# Substitutions in a nanobody against a MazF-like toxin

Target, a bacterial MazF-like programmed cell death toxin: MNNLGEGWAFIDTNVWFYAFTGNDPEKHQRAVEVIKRYGKSIQVSTQVINELCLNLKKKADFLEKGIREIIRQFFRKYKVIKPDEETMLLASELRERYRLSFWDSLIVAAALEGEAKILVTEDMHPGLVVEKLKIINPFLP

Starting nanobody: QVQLQESGGGLVQAGGSLRLSCAASGSLSSDNIMGWYRQAPGKQREFVAISKGSQTYYAGSVKGRFTISRDNAKNTVYLQMNSLEPEDTAVYYCNVFDYLTLYWGQGTQVTVSA

Structure prediction before any mutation:
């Protein structure tokens, strides 16, 4: 069922945004399938949750009651990585070695600290491997 | 836990109409997304329509012929299917995505004869 072999899938903000909105129906369907497929093996960081909440408020008219419920659901259902000094220092090293953008490096660093096997995102170079983390774009064939 | 039950499928002649219903038992948030999908024999399941709040979205092949609507008081989503064609023959499924949980119905058969 889960091809991660007891590993974690870190799912980036854009995938969640498609799942919580319907304006791109193909990406919505694919995002929801990804969430179901990885289920209990999903990781996010607090940065992902914050970015998602901001985007849902600004672009999808979510009210704060909905935002609070989203936060509760993430913490109840998934492993939530809480970035700290170690995360920030790792992100800086990753930017130097892999030439990642500033905010992308923090996402990758959180995923590495959570020991994720894959990072699922529409952004970044699909197929890129950062250390042992493979980046996968779920919206490509 | 939410359970979904589709109804309203059946056999209809080309050019005819059908109205599908999908009733959700249990509690849903106001932020849920309800949708209709279909799967013809030997084909992959395909998107038909999505409803979120007051917004609706349709697959190109059904736009102008099908209308999704919902009754939030009854937690029910509808699919009005007009000008049906034999290519619309499929099992139609509803789903609901509600705060990180995806629910599927068991499906209802729609058969459009020439």
């Amino acid at each position: 069922m889960n091809n991660l072999g007891e590993g974690w899938a870190f799912i980036d903000t854009n995938v969640w945004f498609y799942a919580f909105t319907g304006n791109d129906p193909e990406k919505h369907q694919r995002a929801v399938e990804v969430i179901k497929r990885y289920g209990k093996s999903i990781q996010v960081s607090t940065q992902v949750i914050n970015e998602l909440c901001l985007n849902l408020k600004k672009k999808a008219d979510f009210l704060e009651k909905g935002i609070r419920e989203i936060i509760r659901q993430f913490f109840r259902k998934y492993k939530v990585i809480k970035p700290d000094e170690e995360t920030m220092l790792l992100a800086s090293e990753l930017r130097e070695r892999y030439r990642l953008s500033f905010w992308d490096s923090l996402i990758v660093a959180a995923a590495l600290e959570g020991e994720a096997k894959i990072l699922v995102t529409e952004d970044m170079h699909p197929g890129l491997v950062v250390e042992k983390l493979k980046i996968i774009n779920p919206f490509l064939p | 836990q939410v359970q979904l039950q589709e109804s309203g499928g059946g056999l209809v002649q080309a050019g005819g109409s059908l109205r599908l219903s999908c009733a959700a038992s249990g509690s849903l948030s106001s932020d849920n997304i309800m949708g209709w999908y279909r799967q013809a024999p030997g084909k992959q399941r395909e998107f038909v329509a999505i409803s979120k709040g007051s917004q609706t979205y349709y697959a190109g092949s059904v736009k102008g012929r099908f209308t999704i609507s919902r009754d939030n008081a009854k937690n029910t989503v509808y699919l009005q299917m007009n000008s049906l064609e034999p290519e619309d023959t499929a099992v139609y499924y509803c789903n609901v995505f509600d705060y990180l949980t995806l629910y599927w119905g068991q499906g209802t058969q729609v058969t459009v004869s020439a």

The modelled site comprised target helices bearing F20, H28, V32 and Q73, and loops bearing T21 and F62. The binder's CDR3 placed F97 and L100 against largely hydrophobic helical surface, while CDR1 and CDR2 reached the loops. Numbering is sequential along each chain, not by an antibody scheme. All structures, and all gains, losses and neutral effects, were computed rather than measured. Each step was compared with the baseline, the best design up to that point.

1. The interface after D31Y, Y57E and F97L was predicted to be less stable, and the starting design was kept. Y31 gained a hydrogen bond to the backbone of target L63, but E57 lost target G22 and N23, and the smaller L97 lost target F20 and V32. The lost packing may have outweighed the new bond.

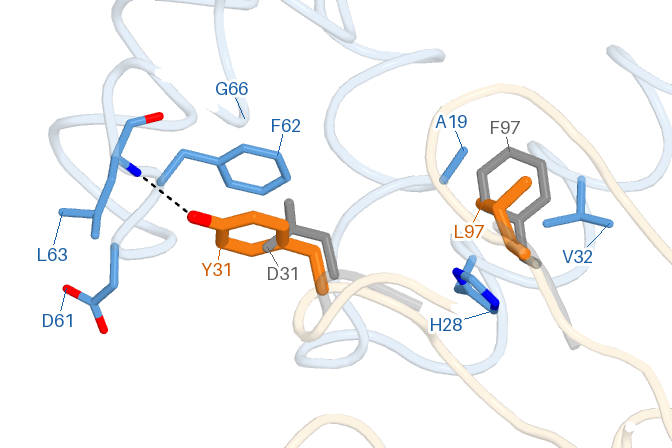
F97L and D31Y near target A19, V32, F62 and L63, with old side chains gray, new ones orange and target residues blue. The close-ups each come from a single predicted structure, whose polar contacts are dashed; only those that persist from model to model count as bonds in the text.

2. The computed binding verdict on I50L and K52R was an improvement, and both entered the baseline. L50 kept target P25 and H28 and added G22. R52 exchanged packing on target F62 for contact with T21 and A60, hydrogen-bonding to both backbones, a role that suits arginine's multiple donors. Neither substitution could be credited alone.

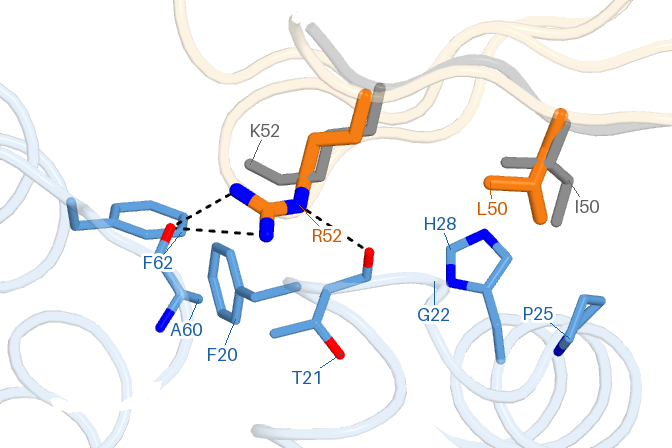
K52R and I50L with target T21, G22, P25 and A60.

3. Carrying F97M and Y99D, the binder was predicted to bind far worse than the baseline. F97 had rested against target A19, F20, H28 and V32, and Y99 against target E69, I70 and Q73. The variant could not be placed reliably, perhaps because it lacked both rings at once.

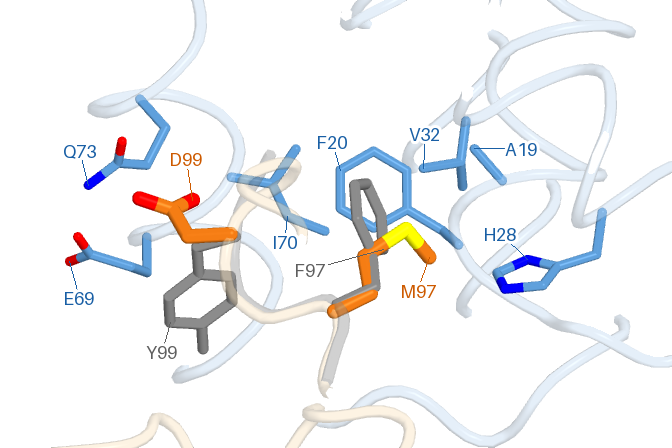
Y99D and F97M laid onto the earlier pose, near target F20, V32, E69 and Q73.

4. I33V was introduced, and the expected outcome for binding was essentially no change, so I33 stayed. The shorter valine kept target H28 but lost F20 and T21, while binder F97 shifted from target H28 to I35. A small trim here appeared tolerable.

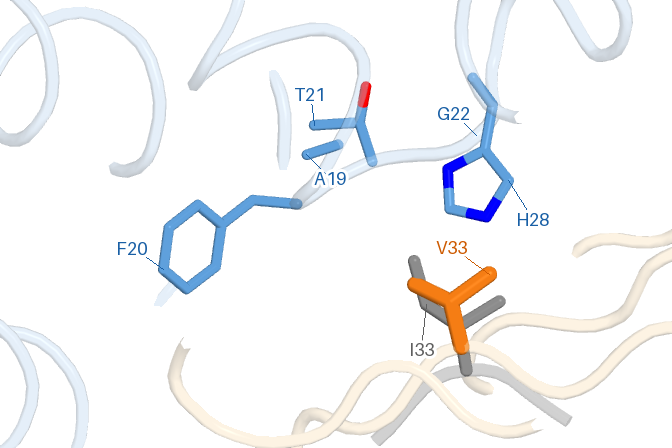
I33V beside target F20, T21 and H28.

5. With L50F and Y57S, the binder was expected to bind far less avidly. L50 and Y57 had both covered target G22 and P25, and no dependable binding mode emerged without them. Phenylalanine may have crowded this surface while serine left part of it bare.

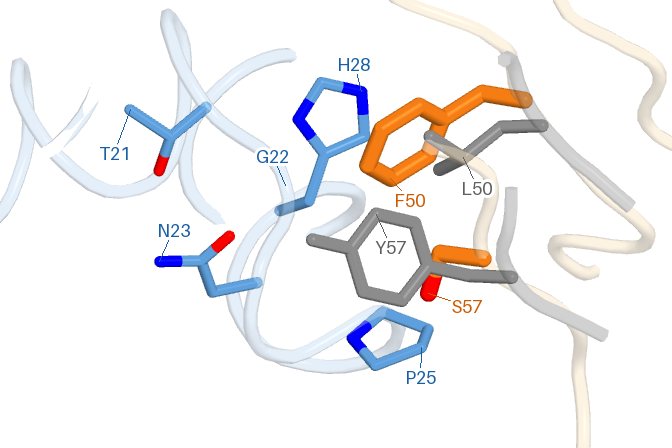
L50F and Y57S near target G22, N23, P25 and H28.

6. After D31N, Y57K and Y99D, the complex was predicted to form more readily, and all three were carried forward. N31 kept target F62 and added hydrogen bonds to E69 and the G66 backbone; binder S30 also bonded to target E69. Removing a negative charge near that glutamate plausibly helped. D99 traded tyrosine's packing for salt bridges with target R76 and K77, while K57 lost target G22. Y99D therefore did not always prevent a well-defined complex.

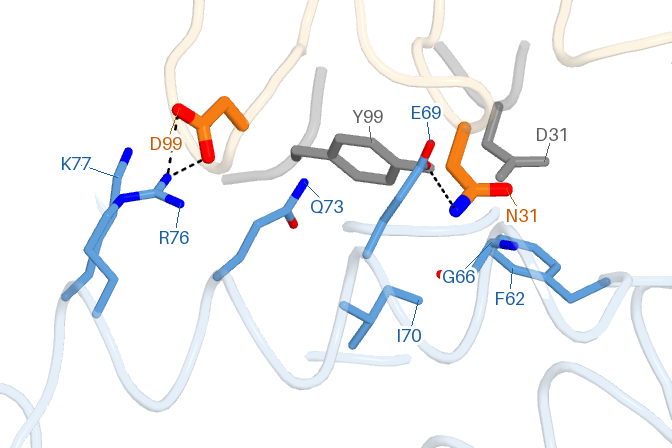
Y99D and D31N with target G66, E69, R76 and K77.

7. The modelled interface after Q55D, F97Y and L102Y was less stable. D55, like Q55, only grazed target N23, Y97 kept phenylalanine's partners, and Y102 added a hydrogen bond to target H28. However, binder I33, Y37 and L100 lost target F20, Q29 and Q73, respectively, suggesting that the bulkier tyrosines disturbed the fit.

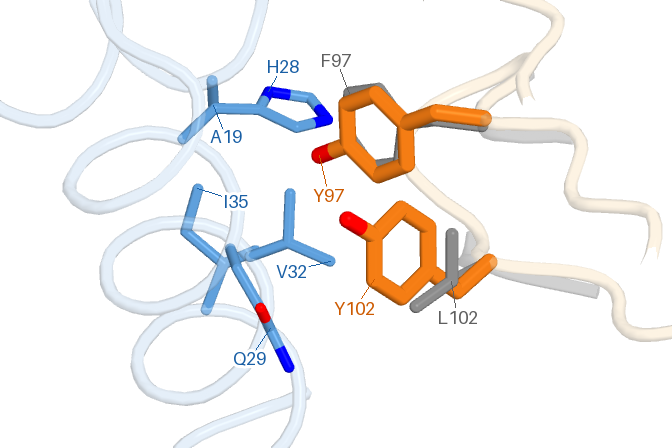
F97Y and L102Y against target A19, H28 and V32.

8. For S30D, the predicted verdict was steady binding, and serine was retained. Aspartate lost the hydrogen bonds to target E69 and found no lasting partner. Binder I33 and F97 regained target H28 and F20, respectively, which may have compensated.

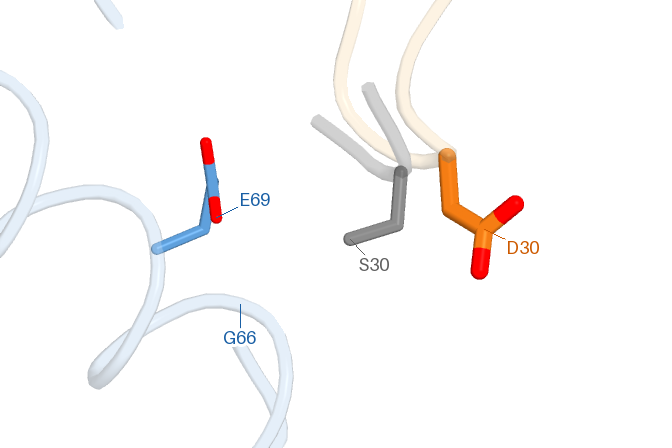
S30D near target G66 and E69.

9. Carrying I33L and L100V, the binder was computed to bind far worse than the baseline. L33 only brushed target F20 and T21, where isoleucine had packed, and V100 lost target W16, Q73 and Y78. Valine was probably too short for this aromatic pocket, although its effect was not isolated.

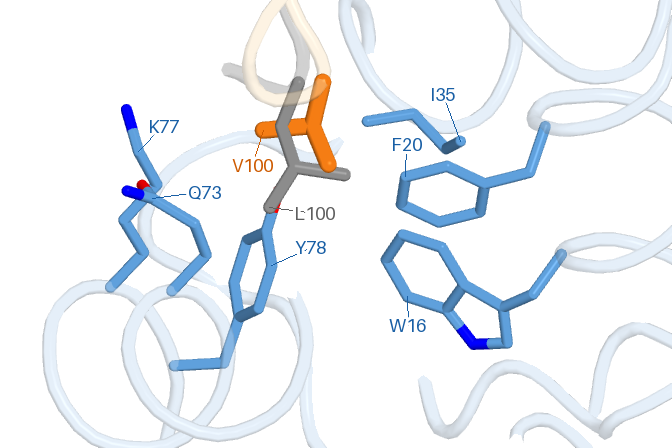
L100V among target W16, F20, K77 and Y78.

10. S29R, F97L and T101P were made together, and the predicted outcome was a steep decline, with no credible placement on the target. S29 had been peripheral, but F97 had packed against target A19, H28 and V32, and T101 had hydrogen-bonded to target K77. Proline lacks threonine's hydroxyl and may also have distorted CDR3.

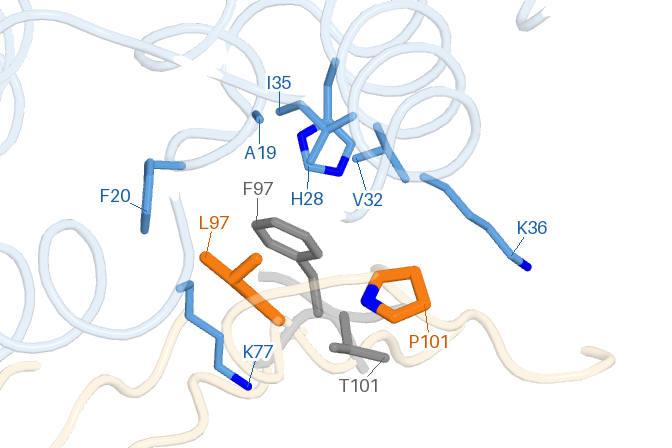
F97L and T101P with target A19, H28, V32 and K77.

11. With D99L, the binder was expected to bind more avidly, and this became the baseline. Leucine gave up the salt bridges to target R76 and K77 and lay against E69 and Q73. Binder S30 and N31 lost hydrogen bonds, but I33 gained target H28, and F97 gained target F20 and I35. Nonpolar packing seemed worth more here than ion pairs, which carry a cost for shedding water.

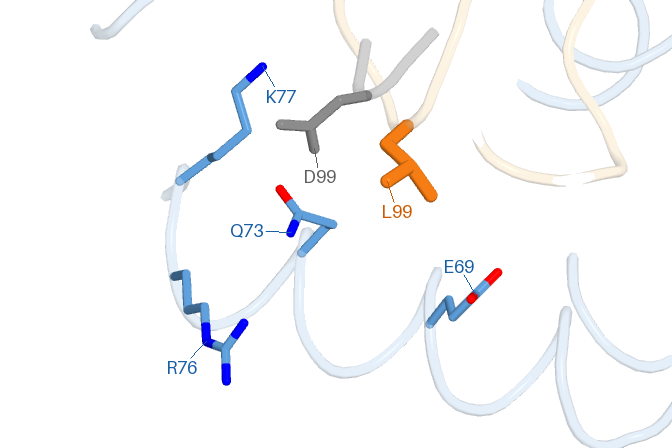
D99L beside target E69, Q73, R76 and K77.

12. After L102I, the complex was predicted to form less readily. Isoleucine kept target V32 and K36 and even added I35, so the contacts did not explain the decline.

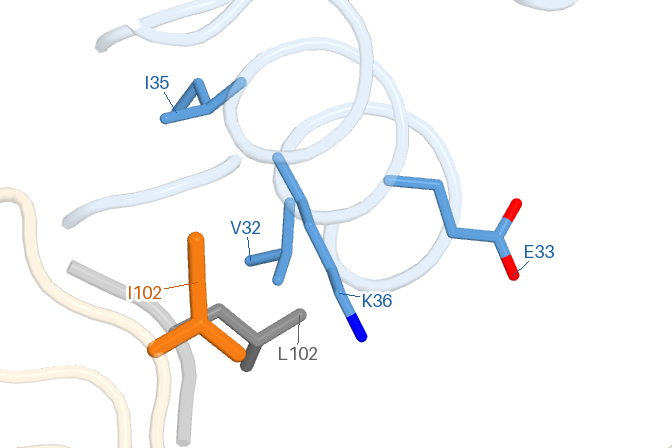
L102I against target V32, I35 and K36.

13. The interface after I33R, L100P and L102R was computed to be far less stable, and its geometry was uncertain. All three original side chains had met nonpolar target surface: I33 at F20, L100 in the aromatic pocket and L102 at V32. Two added charges and a proline were probably a poor match for it.

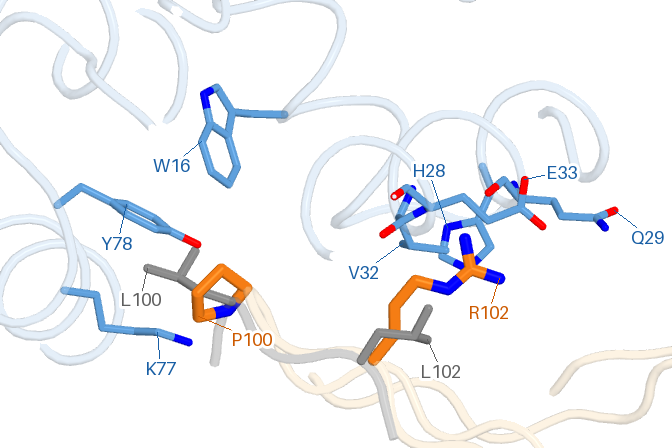
L100P and L102R laid onto the earlier pose, near target W16, V32 and Y78.

14. The verdict on S29G, L50Y and F97R was much worse predicted binding, without a trustworthy complex. S29 had scarcely reached the target, whereas F97 had occupied target A19, F20, V32 and I35, an unlikely setting for a charge. Tyrosine may also have been too bulky where L50 had met target G22, P25 and H28.

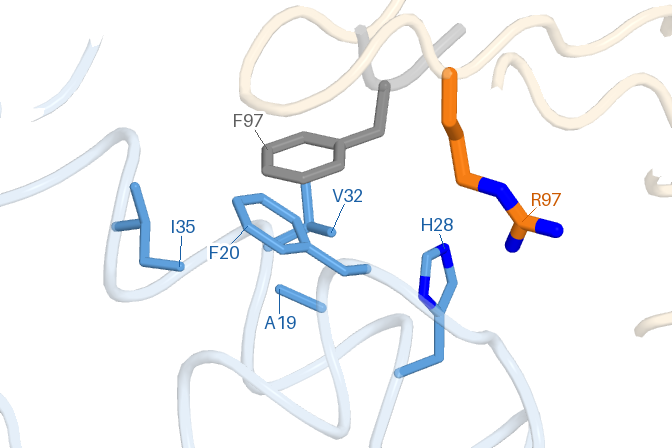
F97R with target A19, F20, V32 and I35.

15. Carrying R52W, L99I and T101R, the binder was predicted to bind worse than the baseline. W52 lay along target T21, G22 and N23 but lacked the bond to the A60 backbone, and R101 lost threonine's bond to target K77. I99 added target I70. The extra packing apparently did not repay the lost hydrogen bonds.

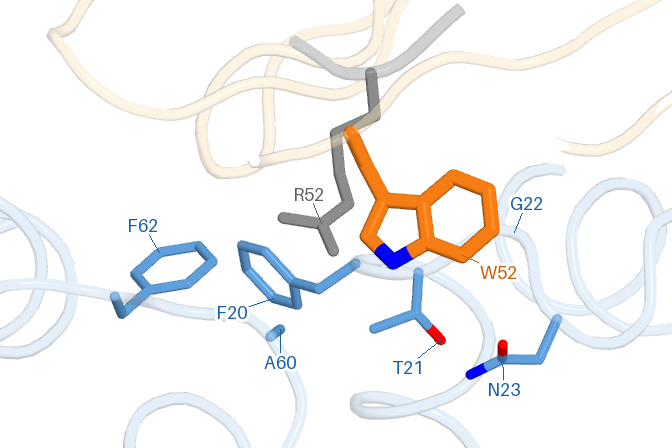
R52W near target T21, G22, N23 and A60.

16. K57Y and L102I were introduced, and the computed outcome was a decline. Y57 added target G22 to N23 and P25, while I102 kept target V32 and K36. These contacts offered no explanation, but L102I had been unfavorable alone in step 12.

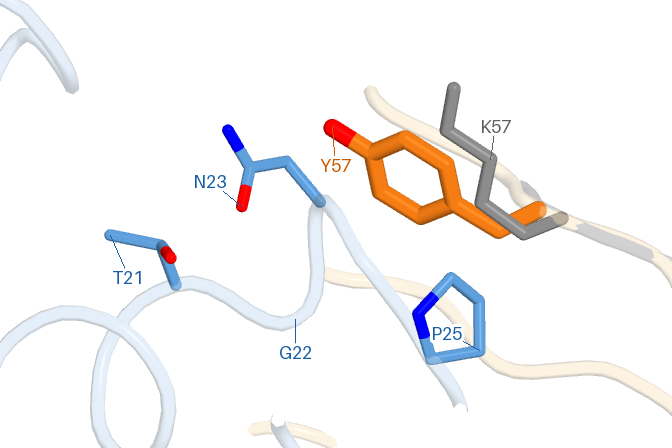
K57Y beside target G22, N23 and P25.

17. With K57Y alone, the binder was expected to bind much as before, and K57 stayed. Tyrosine again added target G22, without evident benefit. This pointed to L102I as the cause of the preceding decline.

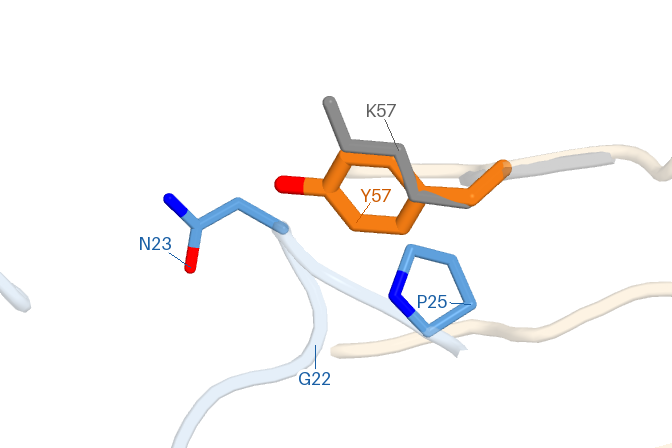
K57Y with target T21, G22, N23 and P25.

18. After L50I and L99D, the complex was predicted to form far less readily. I50 lost target G22 and P25. D99 restored the salt bridges to target R76 and K77, but binder F97 and L102 lost target I35 and K36, respectively. Polar contacts again seemed a poor exchange for packing.

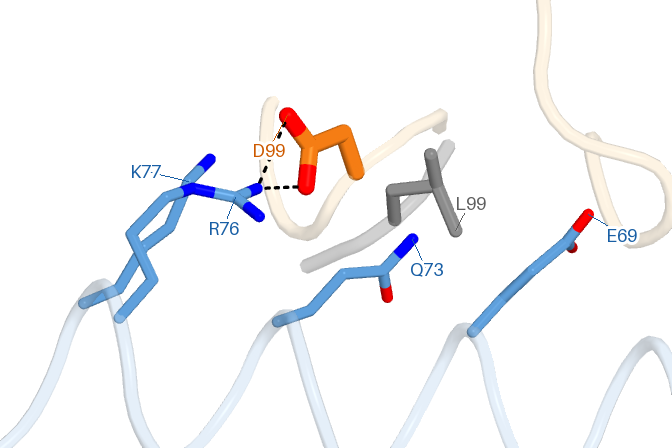
L99D near target E69, Q73, R76 and K77.

The best design came from step 11. It carried D31N, I50L, K52R, Y57K and Y99L and was predicted to bind far better than the starting nanobody, with a confidently modelled interface.

Final sequence: QVQLQESGGGLVQAGGSLRLSCAASGSLSSNNIMGWYRQAPGKQREFVALSRGSQTKYAGSVKGRFTISRDNAKNTVYLQMNSLEPEDTAVYYCNVFDLLTLYWGQGTQVTVSA

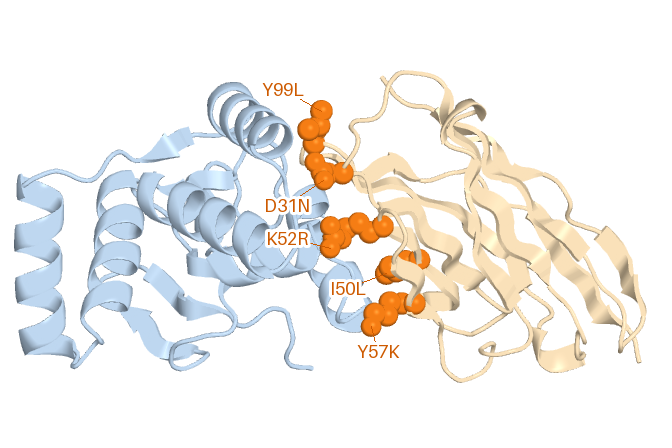
The final complex, with the target pale blue, the binder pale orange and side chains that differ from the start as orange spheres.

For this target, the predictions favored a hydrophobic binder core: L100 among target W16, F20, F74 and Y78; F97 on target A19, F20, V32 and I35; and isoleucine or valine at position 33. Single substitutions favored leucine over aspartate at binder position 99 and over isoleucine at 102. Around this core, combined substitutions supported L50 against target G22 and P25, R52 bonded to the target A60 backbone, T101 bonded to target K77, and a neutral N31. Binder position 57 accepted lysine or tyrosine, and position 30 serine or aspartate.

The predictions argued against replacing F97, shortening L100, placing a ring at binder position 50, or putting arginine or proline into the core, although each was tested only alongside other substitutions. Added salt bridges or hydrogen bonds did not reliably make up for lost nonpolar packing.